Engineer: The target is an OmpH family outer membrane protein from Saprospirales.

Target sequence: MKHWIKNSALAMAFLTLALVGAQAQKFGYVNSAALIAELPEVKQADATIEALQKQLQKKGQEMVQKFQADYAEVQRKADNGELSPKQQEEEAKRLEAEQTKIEQFEQESMQQIQAKRNELLKPIYDKVNQAMKEVAEENGFQFIFDQSVLLYFDPTADATPLIKKKLGIS

Starting minibinder: SSYLALLFMLLMAREILGQVPGLSRREVERLADEIVAEVDREKGGGPDMEVFEEARRRVRAAKERLLARQ

Co-folded model of the target and the binder:
């Protein structure tokens, strides 16, 4: 009886150690493009950025149209002999300053769009990262890869539906 | 090209090339004159805004080449 109990205890300990040692790394992957395309917050951010782009583009076009009109008026005066060479030089300097402001506006517009994009996308990124973390913890994933970096992927490792459910979009 | 068109191109060229560190005022003016004269010879019969765009492209390219040499 004592030998039988000791042998059973050793077998149970070995089986327990084997179970712990057999805990393999579990991998998932996500189709981030598909996930992002379905998020309402992404659609709202895109619409906001597009509206800002259109607003800035319209203002830039108005500045260009004003420059072209101002140039044509100065040219008309010059052609009609209404401007001395010195006055033409002064008007040309004013016109060059207008063009410089247009170029500055274009550069500032690009910066403003990028800053707005970063402002709107950061909380979306944080939300998606939190959902991925929770899915990984709940399903035992040690890693979740973006599908785009994989040459081969097993459909059973696709975590995209789980992440969508966590985000409330499926 | 008209006197106004040439003067505008020269002022634009000087403004852009003046952004290159280490380029003297004389060097800026010489290079601006060269580029504008070249554009005027090749494109001077065309619409002013298209001529301005060509001049701006060449001046920007010259600026980038000069910056790359530093």
């Amino acid at each position: 009886m004592k030998h039988w109990i000791k042998n059973s205890a050793l077998a149970m300990a070995f089986l327990t150690l084997a179970l712990v040692g057999a805990q393999a790394q579990k991998f998932g992957y996500v189709n981030s493009a598909a996930l992002i395309a379905e998020l309402p917050e992404v659609k709202q951010a895109d619409a906001t950025i597009e509206a800002l782009q259109k607003q800035l583009q319209k203002k830039g076009q108005e500045m260009v149209q004003k420059f072209q009109a101002d140039y044509a008026e100065v040219q008309r005066k010059a052609d009609n002999g209404e401007l001395s060479p010195k006055q033409q030089e002064e008007e040309a300097k004013r016109l060059e300053a207008e063009q410089t402001k247009i170029e500055q506006f274009e550069q500032e517009s690009m910066q403003q769009i990028q800053a707005k994009r970063n402002e709107l996308l950061k909380p979306i990124y944080d939300k998606v990262n939190q959902a991925m973390k929770e899915v990984a913890e709940e399903n035992g994933f040690q890693f979740i890869f973006d599908q785009s970096v994989l040459l081969y992927f097993d459909p059973t490792a696709d975590a995209t539906p789980l992440i969508k459910k966590k985000l409330g979009i499926s | 090209s008209s006197y106004l068109a040439l003067l505008f191109m020269l002022l634009m060229a000087r403004e852009i090339l003046g952004q290159v560190p280490g380029l003297s005022r004389r060097e800026v003016e010489r290079l601006a004159d060269e580029i504008v004269a070249e554009v005027d010879r090749e494109k001077g019969g065309g619409p002013d805004m298209e001529v301005f765009e060509e001049a701006r492209r060449r001046v920007r390219a010259a600026k980038e080449r000069l910056l790359a040499r530093q």

Analyst: All structures and effects on binding here are computed, not measured.

Engineer: What does Phe52Arg do, in the binder's third helix?

Analyst: The starting design has no reliable pose, so Phe52's contacts are unknown. The candidate ranks worse and is also unplaced, leaving no structural explanation.

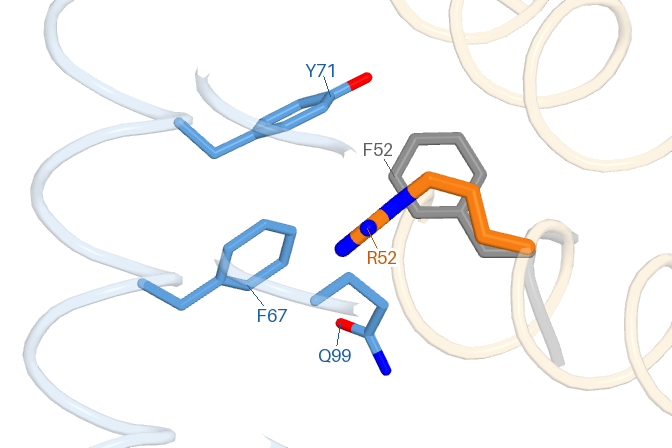
Binder Phe52Arg with target Phe67, Tyr71 and Gln99; close-ups show the old side chain gray, the new one orange and target residues blue. Dashes in these pictures mark polar contacts in a single prediction; the description keeps to bonds found in a majority of the models.

Engineer: And Leu7His, in the first helix?

Analyst: Leu7's partners are likewise unknown. Histidine scores below the start, again without a dependable pose.

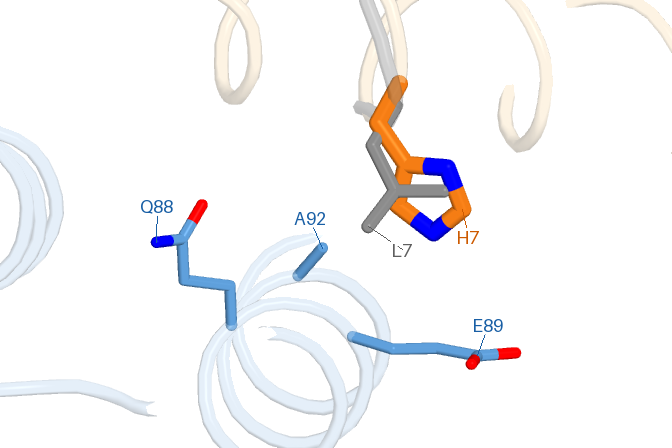
Binder Leu7His with target Gln88, Glu89 and Ala92.

Engineer: What about Leu11Asn together with Asp48His?

Analyst: These sit in the first and third helices, with no contacts to assign. The pair is disfavored. The pose stays uncertain, and neither mutation can be blamed alone.

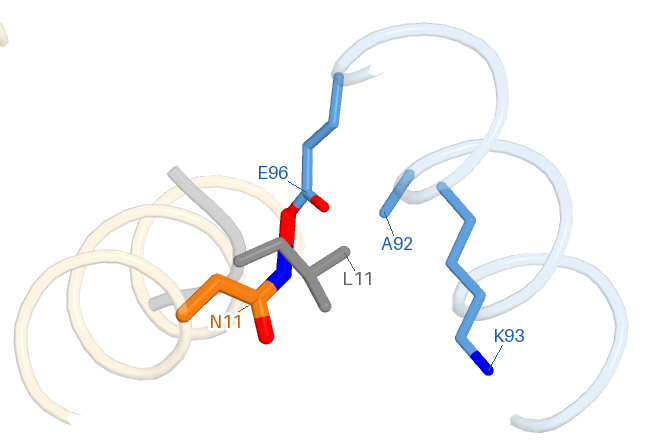
Binder Leu11Asn with target Ala92, Lys93 and Glu96.

Engineer: How does Leu7Asn fare?

Analyst: It replaces the same unplaced leucine and ranks worse. No pose emerges, but histidine and asparagine are both more polar than leucine, so position 7 may prefer a hydrophobic side chain.

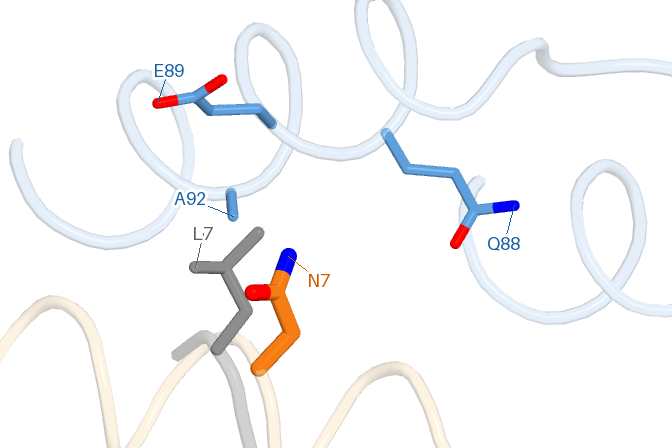
Binder Leu7Asn with target Gln88, Glu89 and Ala92.

Engineer: And Leu4Trp?

Analyst: Leu4 lies early in the first helix, its partners undefined. Tryptophan is predicted to be damaging, with no trustworthy structure to say why. The start remains the incumbent.

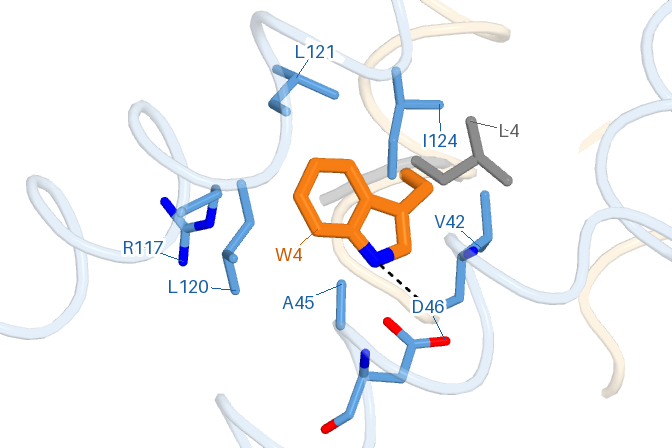
Binder Leu4Trp, with the old binder laid onto the new pose, and target residues including Val42, Leu120 and Ile124.

Engineer: What happens with Phe8Val?

Analyst: Phe8, also in the first helix, has no assignable contacts. The candidate ranks better and becomes the incumbent. It has a credible pose, with Val8 against target Ala92, Leu95 and Glu96. Valine plausibly suits that partly nonpolar patch, though these contacts don't explain why it beats phenylalanine here.

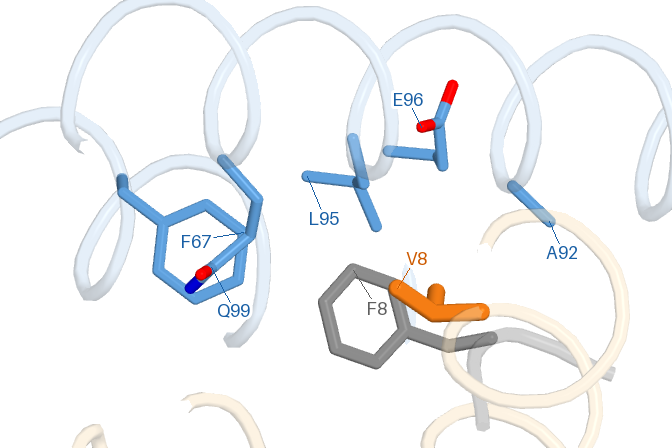
Binder Phe8Val with target Phe67, Ala92, Leu95, Glu96 and Gln99.

Engineer: Keeping Val8, what does Leu4Phe do?

Analyst: Leu4 nestles among target Tyr71, Val74, Gln75, Ala92 and Leu95. Phenylalanine is predicted to be tolerated without gain, so leucine stays. The ring keeps those partners and adds target Gln88 and Glu91. Elsewhere, binder Glu15 meets target Glu96, and binder Asp48 replaces the Ala5 backbone in hydrogen bonding to target Tyr71, but Val8 loses target Leu95 and Glu96. The gains and losses may cancel.

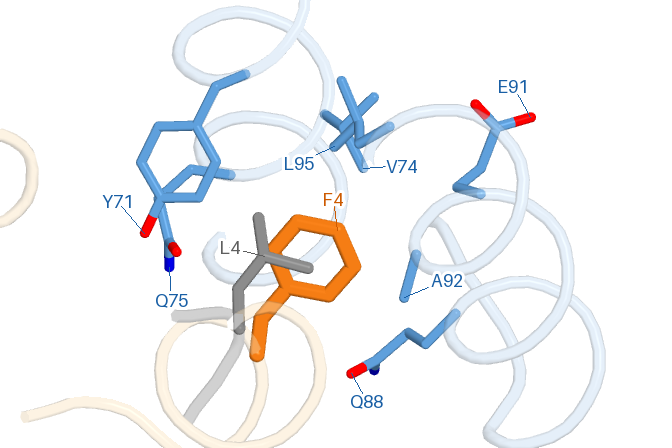
Binder Leu4Phe with target Tyr71, Val74, Gln75, Gln88, Glu91, Ala92 and Leu95.

Engineer: And Leu4Asn?

Analyst: This takes leucine out of that same largely hydrophobic patch. The candidate scores far below the incumbent and can no longer be placed reliably. A small polar amide probably cannot replace leucine's nonpolar packing.

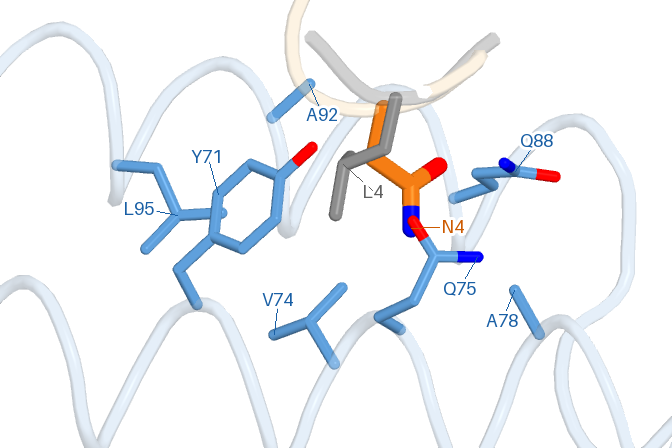
Binder Leu4Asn laid onto the earlier design's pose, with target residues including Tyr71, Val74, Ala92 and Leu95.

Engineer: What about Glu15Arg, further along the first helix?

Analyst: Glu15 has no consistent contact with the target. Arginine ranks far better and joins Val8 in the incumbent. It forms salt bridges with target Glu96 and Glu103, lies against Glu96 and Thr100, and hydrogen bonds to Thr100. Replacing a negative charge with a positive one beside two glutamates likely explains the gain. Other contacts shift too: binder Leu7 gains target Gln88 and Glu89, and binder Asp48 hydrogen bonds to target Tyr71, while binder Ala5 and Pro47 leave that tyrosine and Val8 loses target Glu96.

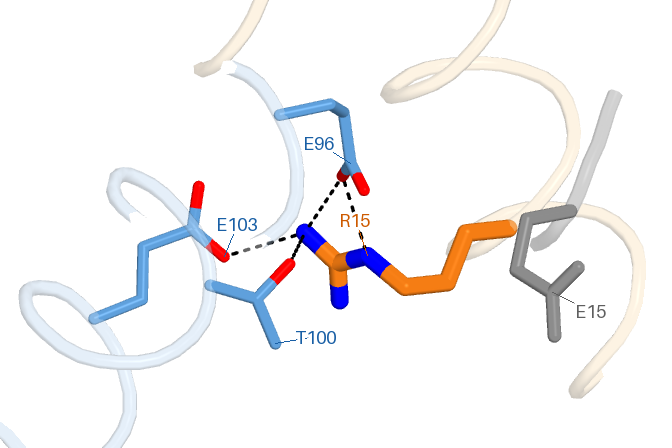
Binder Glu15Arg with target Glu96, Thr100 and Glu103.

Engineer: How does Arg60Asn compare with that incumbent?

Analyst: Arg60, in the third helix, makes a salt bridge with target Glu103. The candidate ranks about level and isn't kept. Asparagine has no lasting target contact, suggesting the bridge is dispensable.

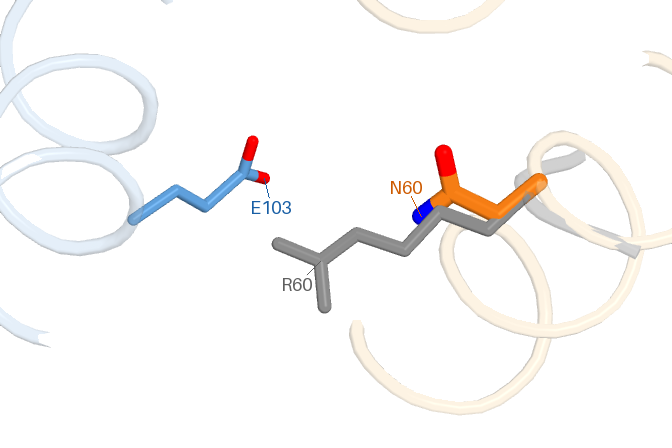
Binder Arg60Asn with target Glu103.

Engineer: And reversing the charge, with Arg60Glu?

Analyst: That removes the same bridge, and the calculation is essentially indifferent, so Arg60 stays. Glu60 sits near the like charge of target Glu103; perhaps solvent screens the repulsion.

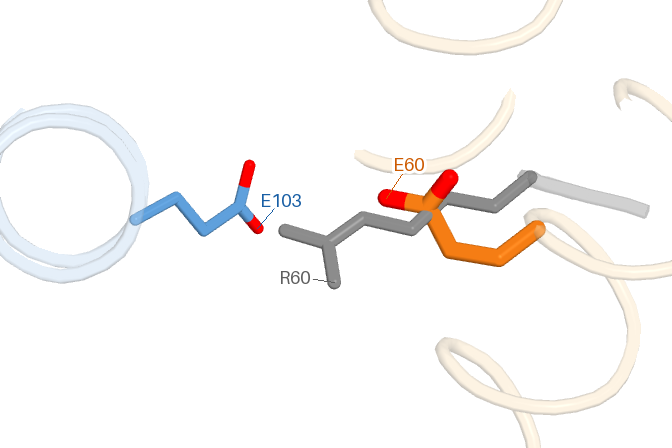
Binder Arg60Glu with target Glu103.

Engineer: What about Arg60Lys?

Analyst: This swaps the bridging arginine for another positive residue. It is another tie, and the incumbent stands. Lysine preserves the bridge to target Glu103. Since positive, neutral and negative residues rank alike, charge here appears to matter little.

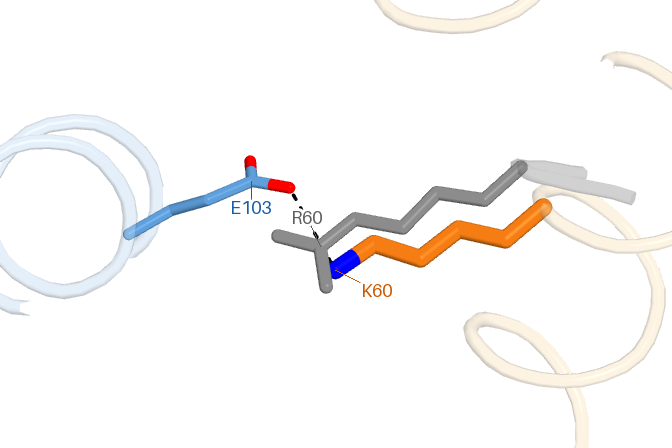
Binder Arg60Lys with target Glu103.

Engineer: What does Ile16Thr do?

Analyst: Ile16, in the first helix, only grazes target Glu103. The mutation is predicted to be neutral and isn't carried forward. Threonine makes no persistent target contact, while binder Arg56 gains a salt bridge to target Glu106. Position 16 seems peripheral.

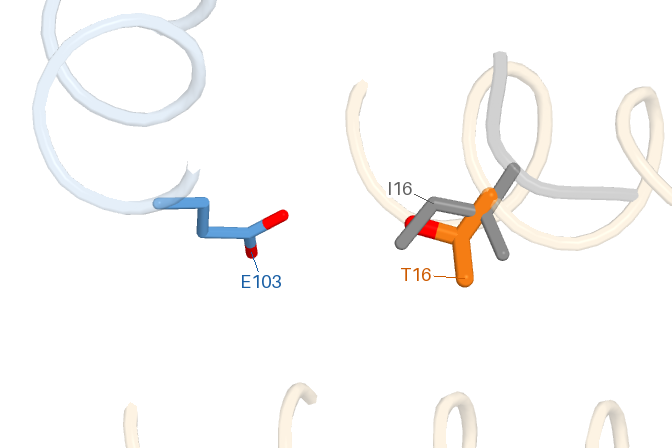
Binder Ile16Thr with target Glu103.

Engineer: And Leu11Phe?

Analyst: Leu11 rests against target Ala92, Lys93 and Glu96. Phenylalanine scores about the same, so leucine remains. The ring retains those neighbors and reaches target Glu89, but leucine apparently covers this surface well enough.

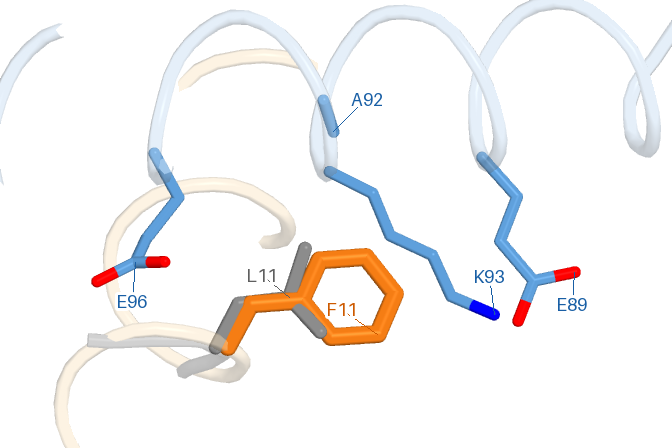
Binder Leu11Phe with target Glu89, Ala92, Lys93 and Glu96.

Engineer: How does Leu4Lys fare?

Analyst: Leu4 still sits among target Tyr71, Val74, Gln75, Ala92 and Leu95. Lysine is strongly disfavored, and the pose becomes unreliable. Burying a charge there is probably costly, consistent with the result for polar asparagine. Hydrophobicity alone seems insufficient, however: phenylalanine is tolerated, but the larger tryptophan ranks worse in the starting design.

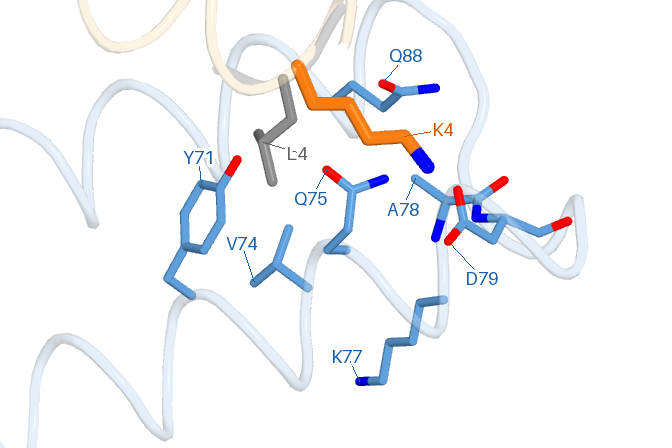
Binder Leu4Lys laid onto the earlier design's pose, with target residues including Tyr71, Val74, Gln75 and Lys77.

Engineer: What about Val8Phe together with Asp33Arg?

Analyst: Val8 touches target Ala92 and Leu95, while Asp33, in the second helix, has no regular target partner. The pair is predicted to be advantageous, and both are kept. Phe8 lies against target Phe67, Leu95, Glu96 and Gln99, and Arg33 stays without a partner. Binder Leu4 loses target Leu95, and binder Phe52 loses target Phe67.

The ring may fill this patch more fully, or Arg33 may help through overall charge near an acidic surface; neither mutation is isolated here. Since valine outranks phenylalanine in the starting design, the preference at position 8 may depend on the rest of the sequence.

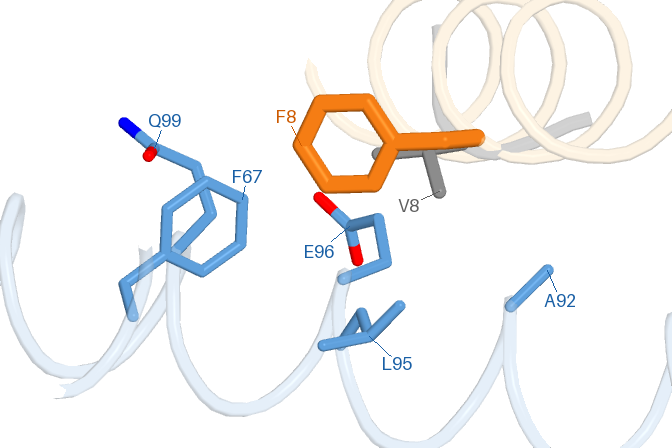
Binder Val8Phe with target Phe67, Ala92, Leu95, Glu96 and Gln99.

Engineer: Which design is best overall?

Analyst: That candidate, which ranks far better than the start and has a confidently predicted interface. With Phe8 restored, it differs only by Glu15Arg and Asp33Arg.

Its sequence: SSYLALLFMLLMARRILGQVPGLSRREVERLAREIVAEVDREKGGGPDMEVFEEARRRVRAAKERLLARQ

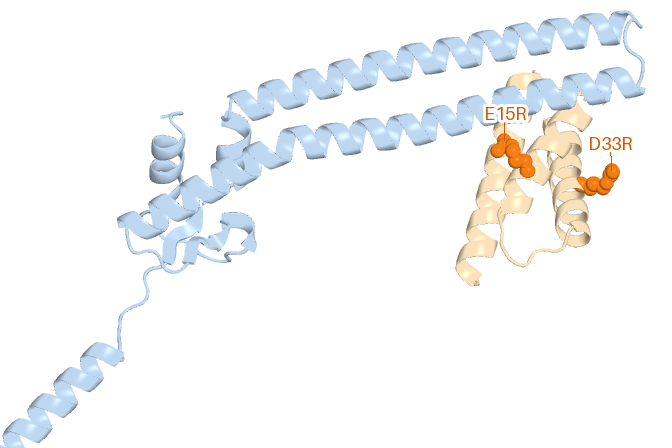
The whole final complex, target pale blue and binder pale orange, with binder Arg15 and Arg33 as orange spheres.

Engineer: So what does this target want from a binder?

Analyst: The predictions favor a hydrophobic face on the binder's first helix, laid against the target's helices and followed by a positive charge. Position 4 favors leucine or phenylalanine against target Tyr71, Val74 and Ala92. Position 15 favors arginine, reaching target Glu96, Thr100 and Glu103. Between them, leucine suits position 7, and leucine or phenylalanine suits position 11. Position 8 takes a nonpolar residue near target Leu95, phenylalanine in the best design.

From the third helix, binder Asp48, Met49 and Phe52 gather around target Tyr71 in the model, though their individual contributions are less certain. Positions 16 and 60 look permissive, so a modelled salt bridge need not be a valuable one. The predictions argue most strongly against asparagine or lysine at position 4 and glutamate at 15. With less structural support, they also disfavor tryptophan at 4, polar residues at 7 and arginine at 52.